Shaping a nanobody against a DUF3284 protein

The surface covered by the nanobody lay across helices and strands of the DUF3284 domain-containing protein from Dubosiella newyorkensis. It combined methionine, aliphatic and aromatic side chains with charged and polar ones. All structures and outcomes described here were computed from models of the interface, and none was measured.

Target sequence: MKTTIKLHMRAQELFKIMKDSLIQEVENANLKHFDPKQIGKGFSYTKKSKNRNVQVRIDAWKENQEYKATFTSGKDAIQITYLIREIDAQTIEVTYIHDVLNAPKLTQRWMEKKALKQAERMLKAVESSAIQR

Starting nanobody: QVQLVESGGGLVQAGGSLRLSCAASGRLLSLMVFAWFRQAPGKEREFVAAVYADGGTNYADSVKGRFTISRDNAKNTVFLQMNSLKPEDTAVYYCAADFLLIVPPFSDDPDYWGQGTQVTVSS

In silico complex, binder last:
């Protein structure tokens, strides 16, 4: 399931926040031997929490254009995609794709709709952060 | 690395008030969701309140109208104002955080946790 929104920001501003967030996530998961230059297609790590482990694999990493990753825990799997298109010098169009795998079709649709709303909310917060700078 | 440090716990009489603080350090803190959880002896950890990056809030039914979550992005601090405290509010209170931009909401369990602060409400 996908949603597309326009943001008043540059592609590199959004992608820098995404990259910094991913670095922070990996540092939290692997405290000693992470080099940010390793981020790219095929990069993987494990997120550990009190209740579960989630395997993360980067499926696509195209600077200022695309982030795609698969998150797997047991039989559950989710793939997310961010596609960034420059409209003009100060405006981008962001497409977020959220694919819930291995779930009943009605549960899949409900989870995807919730995730789309949360992604739009986050993208608007990122836009507001960039404008205030 | 996100680090969360709780403070402000203690002993208080029923009907009293207490204010918990959570000092956050790390990157992109203004874009994170912050939450409070609590764990009473012999019970599972439970959700108390959340504050989102846009300032929106969500509360557990058991604390609505008594507890208020807030954040100060300039100081990277999250607060839980607890009023009309009851003995059943006795627990270890945990600050937690999550960053939902590049990670989907896979479960309700936040990725970043503090060490906890004890709140004891006497009758």
């Amino acid at each position: 399931m996908k949603t597309t929104i326009k943001l008043h920001m540059r592609a590199q501003e959004l992608f820098k926040i995404m990259k910094d967030s991913l670095i922070q996530e990996v540092e939290n998961a692997n405290l000693k031997h992470f080099d940010p230059k390793q981020i790219g297609k095929g990069f993987s790590y494990t997120k550990k929490s009190k209740n579960r482990n989630v395997q993360v694999r980067i499926d696509a990493w195209k600077e200022n254009q695309e982030y795609k990753a698969t998150f797997t825990s047991g039989k559950d799997a989710i793939q997310i995609t961010y596609l960034i298109r420059e409209i003009d010098a100060q405006t981008i169009e962001v497409t977020y794709i959220h694919d819930v795998l291995n779930a009943p079709k009605l549960t899949q649709r409900w989870m995807e709709k919730k995730a789309l709303k949360q992604a739009e909310r986050m993208l608007k917060a990122v836009e507001s952060s960039a404008i205030q700078r | 690395q996100v680090q969360l440090v709780e403070s402000g716990g203690g002993l208080v009489q029923a009907g009293g008030s207490l204010r918990l603080s959570c000092a956050a350090s790390g990157r992109l803190l203004s874009l994170m969701v912050f939450a409070w959880f609590r764990q009473a002896p012999g019970k599972e950890r439970e959700f108390v309140a959340a504050v989102y990056a846009d300032g929106g809030t969500n509360y557990a039914d058991s604390v609505k109208g008594r507890f208020t979550i807030s954040r100060d992005n300039a100081k990277n601090t999250v607060f839980l104002q607890m009023n009309s405290l009851k003995p059943e509010d006795t627990a270890v209170y945990y600050c937690a955080a999550d960053f939902l931009l590049i990670v989907p909401p896979f479960s309700d369990d936040p990725d970043y946790w503090g060490q906890g602060t004890q709140v004891t409400v006497s009758s």

Numbering runs sequentially along each chain, without an antibody scheme. Each variant was built on the working design, the best one so far, which was initially the starting nanobody.

The first variant was M32A/L101M/I102D/F106Y. In the binder's CDR3, L101 and I102 lay against target M18, while F106 covered a strand patch including V54, F71 and I78. The result was a predicted loss. The pose shifted, Y106 moved toward target V100 and M111, and D102 sat near target E25. Trading hydrophobic contact for charge repulsion plausibly contributed.

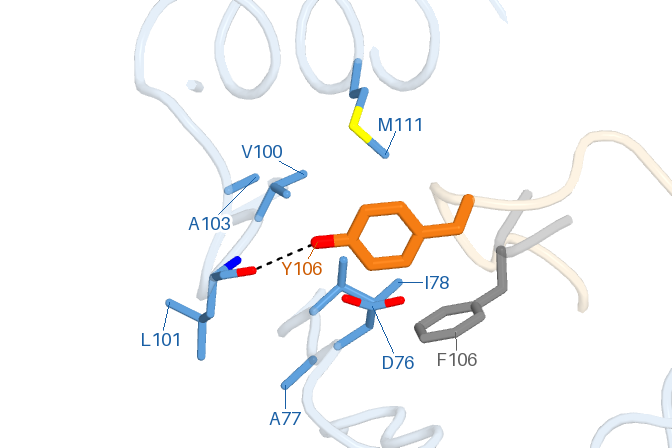
F106Y near target D76, I78, V100 and M111, with the old side chain gray, the new one orange and target residues blue. Throughout, dashed lines are the polar contacts of just the one model drawn; a bond that most other predictions lack is treated as absent in the text.

R27D/I102M/S107T/D109N reversed the charge of binder R27, which paired with target D20, and altered I102, which met target M18, S21, L22 and Y67. This was a far poorer predicted binder. No reliable complex emerged, so contacts could not explain the loss, although an acid near target D20 might have been repelled.

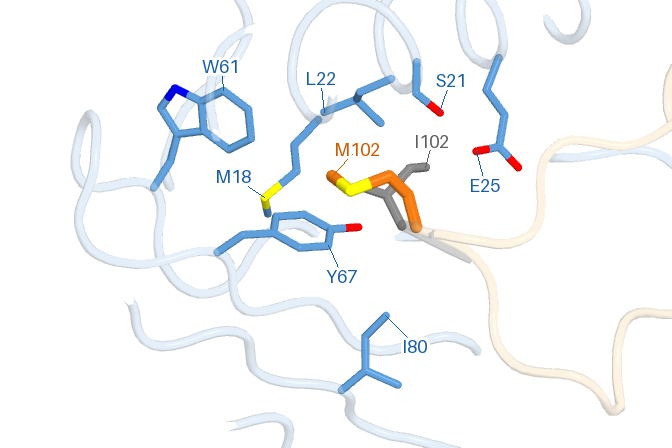
I102M among target M18, S21, L22 and Y67.

F106Q/Y112T removed two binder rings, one from the strand patch and one that touched target E25 and N28. Predicted binding was about the same. Q106 made no lasting contact and T112 only grazed target N28. New contacts, such as binder P105 against target A115, may have compensated.

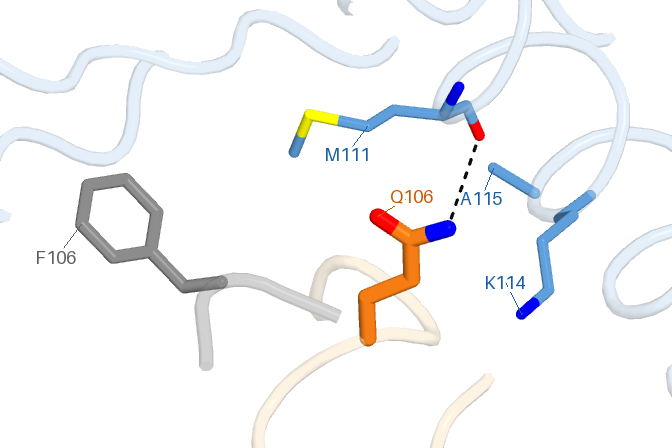
F106Q near target M111, K114 and A115, with the old binder laid onto the new pose.

In CDR1, G26L/L31S replaced a glycine that brushed target Q24 and a leucine resting on target A125 and V126. The prediction hardly changed. In a shifted pose, L26 leaned on target Q24 and S31 hydrogen-bonded to target S21, perhaps balancing the contacts given up.

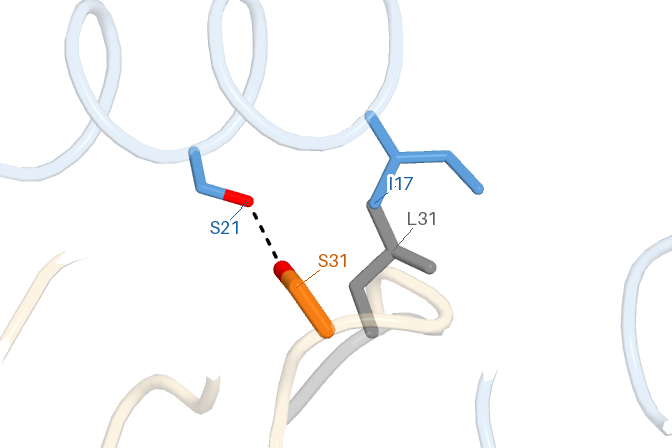
L31S beside target I17 and S21, with the old binder laid onto the new pose.

L31Q/Y112T took the same leucine off target A125 and V126 and removed the tyrosine's hydrogen bond to target E25. The variant was expected to be a weaker binder. Q31 met target I17, the pose moved, and binder R27 lost its bonds to target D20 and Q24. Both T112 and a polar residue at 31 had been tolerated before, so glutamine itself or the combination may have been responsible.

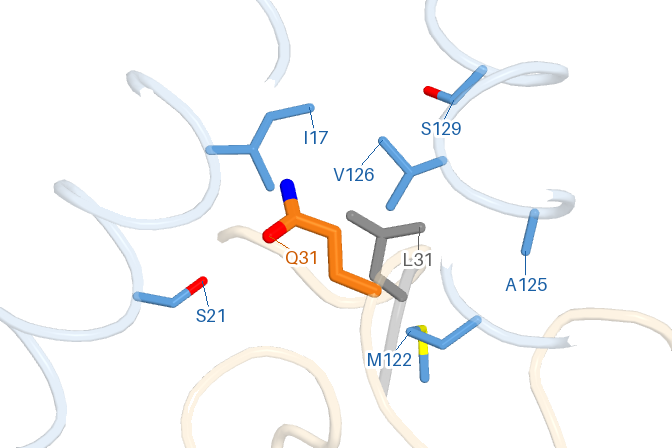
L31Q among target I17, S21, A125 and V126.

R27K/D54S altered two salt-bridging binder residues, R27 opposite target D20 and D54, in CDR2, opposite target R121. A large predicted loss followed, with no dependable pose. Lysine retains a positive charge whereas serine cannot form a salt bridge, but the cost could not be assigned to either replacement.

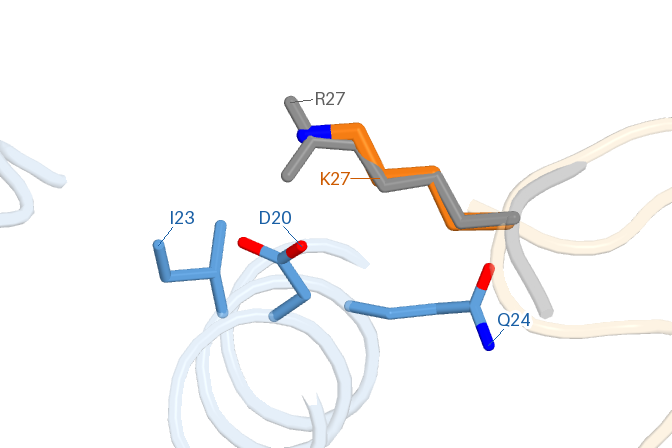
R27K near target D20, I23 and Q24, with the variant laid onto the earlier design's pose.

G26A/L101V/F106D/D111L changed, among others, the leucine touching target M18, Y82 and M122, the ring on the strand patch, and the aspartate paired with target K47. It was predicted to diminish binding. V101 kept its backbone hydrogen bond to target Y82 but no longer reached M18, and D106 touched only target A115. Thinner hydrophobic coverage was a likely cause.

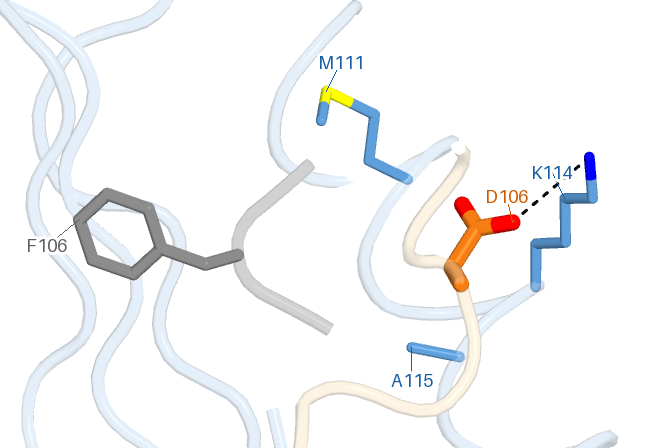
F106D near target M111, K114 and A115, with the old binder laid onto the new pose.

G26Y/G56Q/L101W/D109Q enlarged that leucine, two glycines skimming target Q24 and R121, and an aspartate bonded to target N51. The variant was a poorer predicted binder. Yet W101 reached additional target residues, including L14, L123 and V126, and Q56 hydrogen-bonded to target R121. Binder R27 and L28 lost contacts, so the added bulk may have disturbed the fit elsewhere.

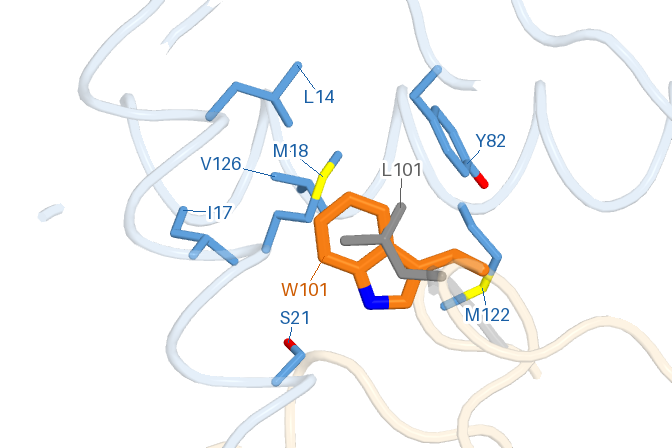
L101W among target L14, I17, M18, Y82, M122 and V126.

I102K/S107D placed charges where isoleucine had met target M18, L22 and Y67 and serine had grazed target R52. It was expected to be a much weaker binder, and could not be placed reliably. The cost of burying lysine among nonpolar groups was one plausible explanation.

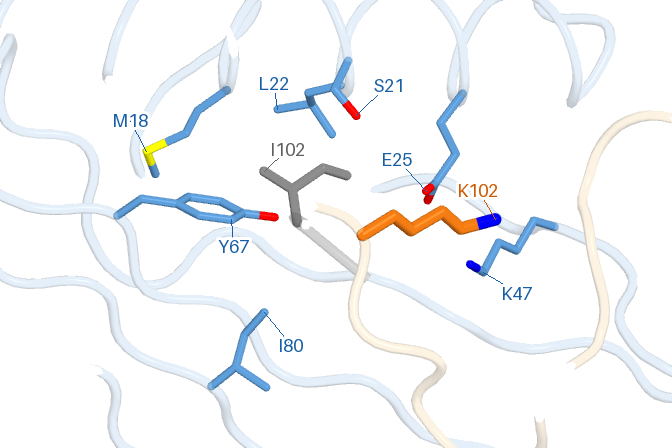
I102K with target M18, L22, E25, K47 and Y67.

L100N/I102V/F106E/S107F shortened that isoleucine, replaced the ring on the strand patch, and changed two residues in marginal contact with target M122 and R52. This brought a predicted gain, and the variant became the working design. F107 took over target V54, F71, S73 and I78, with backbone hydrogen bonds to K47 and S49. E106 hydrogen-bonded to target H98 and N100 to target E25, while V102 preserved the isoleucine's contacts. The loop apparently kept an aromatic cover on the strands while adding polar bonds, though no single replacement could be credited.

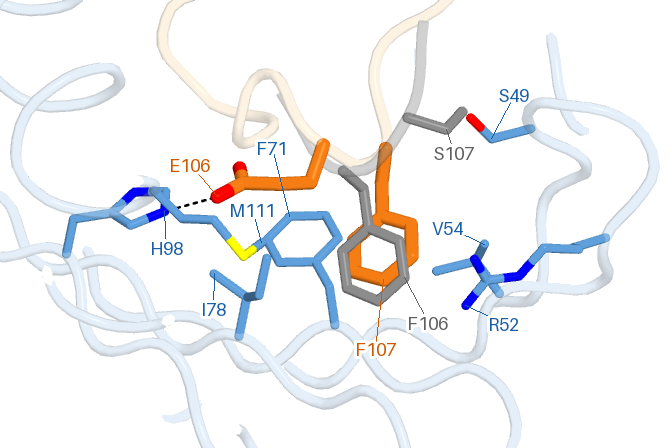
F106E and S107F with target S49, V54, F71, I78, H98 and M111.

On this background, S30P/Y52D/L101G/D109Y removed the side chain lying against target M18, Y82 and M122, a tyrosine beside target R121, and an aspartate paired with target K50. It was predicted to diminish binding sharply. D52 gained a salt bridge to target R121, but G101 retained only its backbone bond to target Y82, and Y109 lacked the aspartate's polar bonds. The emptied hydrophobic site probably contributed.

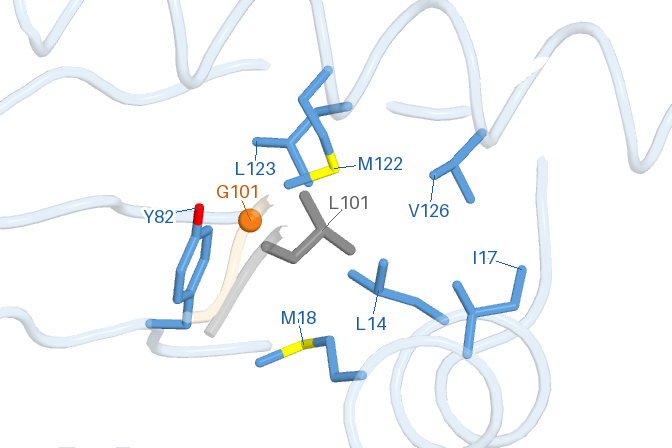
L101G amid target I17, M18, Y82 and M122.

L101M/V103F exchanged the same leucine and a valine touching target E25 and F71. Predicted binding stayed level, and neither replacement was kept. M101 held the leucine's partners and added target I17, while F103 met target K47, V54 and F71. Methionine seemed an adequate substitute here, consistent with its similar size and nonpolar character.

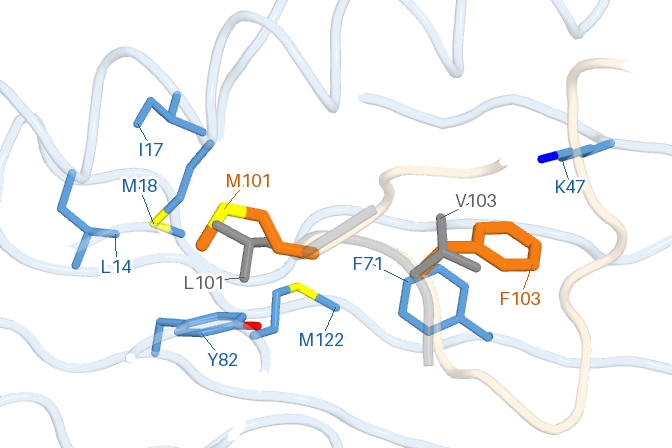
L101M and V103F with target I17, M18, K47, F71, Y82 and M122.

L101R/F107V changed both the leucine beside target M18 and M122 and the new ring over target V54 and F71. The predicted loss was large, and no trustworthy pose was found. Charge in a hydrophobic site, reduced coverage of the strands, or both could have been responsible.

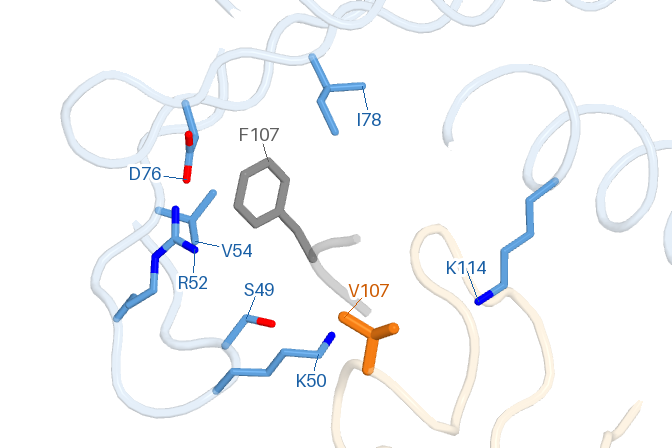
F107V near target S49, R52, V54 and I78, with the variant laid onto the earlier design's pose.

L31I/F99L altered two binder residues that now shared target I17 and V126, with F99 also touching target M122. The pair was predicted to boost binding and was carried forward. I31 settled on target A125 and V126, and L99 lay against target S21, making a backbone hydrogen bond. The smaller residue at 99 may have eased the fit against the helices, even though binder N100 lost its bond to target E25.

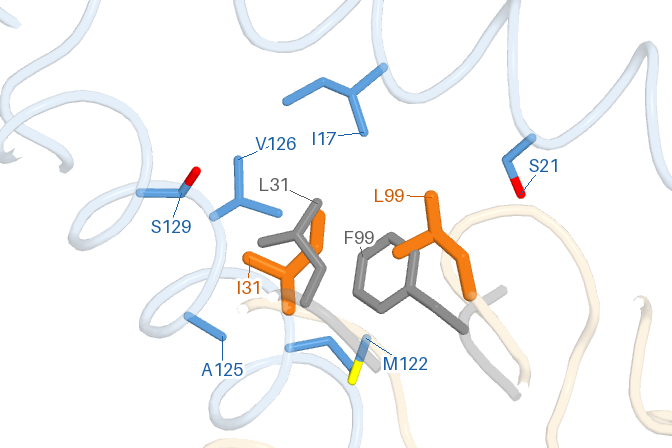
L31I and F99L with target I17, S21, M122, A125 and V126.

I31Y/V103I enlarged the residue on target A125 and V126 and the one on target E25 and F71. There was no appreciable predicted change, so the working design stood. Y31 spread across target I17, V126, S129 and A130, and I103 added target K47. Loss of the salt bridge from binder D54 to target R121 may have offset these additions.

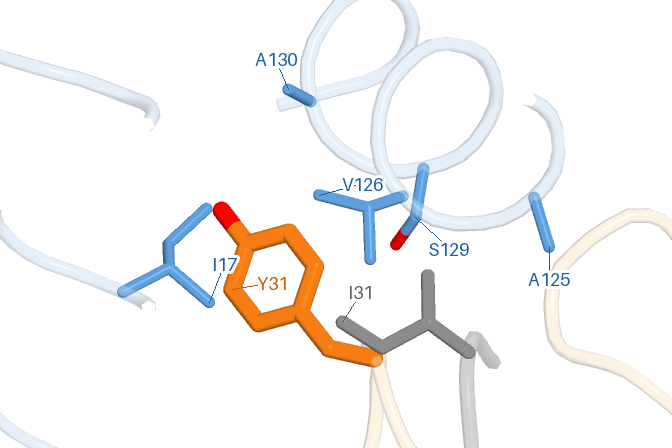
I31Y beside target I17, V126, S129 and A130.

I31L/P110Y restored leucine opposite target A125 and V126 and replaced a proline that had no persistent target contact. This was a better predicted binder and became the working design. L31 kept the same partners and Y110 made no stable contact, so local contacts did not explain the gain. An indirect effect on loop shape was possible, since binder L28 gained contact with target D20 and binder Y112 with target N28.

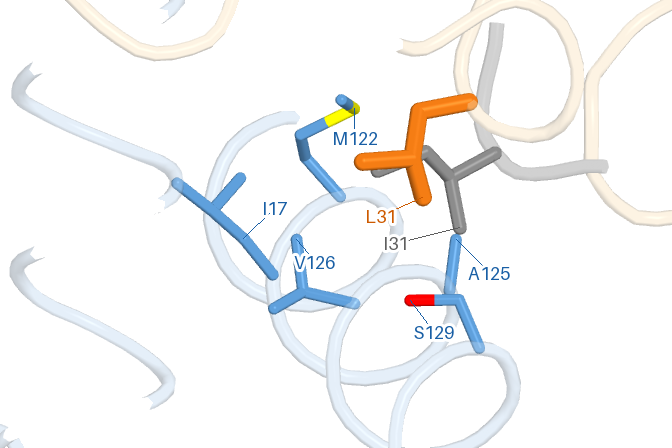
I31L near target I17, M122, A125 and V126.

F34Y/P105D changed a binder residue without sustained target contact and a proline resting on target A115 and Q118. Predicted binding was essentially unchanged, and the pair was not retained. Y34 remained out of contact and D105 kept only target Q118, suggesting that the contact with A115 was dispensable.

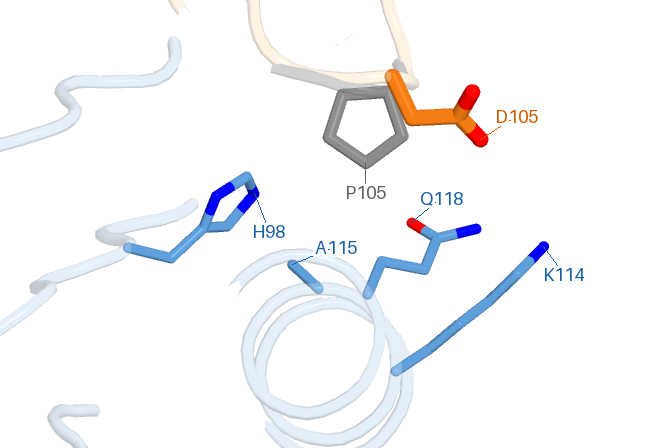
P105D near target H98, K114, A115 and Q118.

The best design overall was therefore the one produced by I31L/P110Y. It differed from the starting nanobody by F99L/L100N/I102V/F106E/S107F/P110Y and was expected to be a far stronger binder, with a confidently modelled interface.

Final nanobody: QVQLVESGGGLVQAGGSLRLSCAASGRLLSLMVFAWFRQAPGKEREFVAAVYADGGTNYADSVKGRFTISRDNAKNTVFLQMNSLKPEDTAVYYCAADLNLVVPPEFDDYDYWGQGTQVTVSS

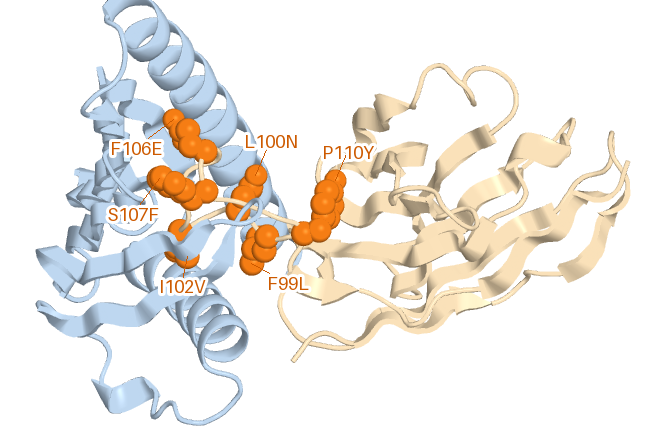
The whole final complex, with the target pale blue, the binder pale orange and side chains that differ from the start as orange spheres.

Taken together, the predictions favored an interface carried by CDR3. At binder position 101 they favored a medium-sized nonpolar side chain, leucine or possibly methionine, against target M18, Y82 and M122. At 102 they favored valine or isoleucine against target L22 and Y67, and both positions made backbone hydrogen bonds to these tyrosines. The target's strand patch around V54, F71 and I78 was best covered by binder P104 and a phenylalanine at 107, with glutamate at 106 reaching target H98. Binder leucines at 31 and 99 covered the helices and D54 paired with target R121, while Y110 accompanied a gain for reasons that remained unclear.

The predictions disfavored variants with charge at binder 101 or 102, with glycine, valine or tryptophan at 101, or with R27 replaced, although each of these came with other replacements. Binder positions 103 and 105 appeared more permissive. Added bulk was no guarantee of a predicted gain, and the favored designs matched moderate aliphatic side chains to the helices and an aromatic ring to the strands.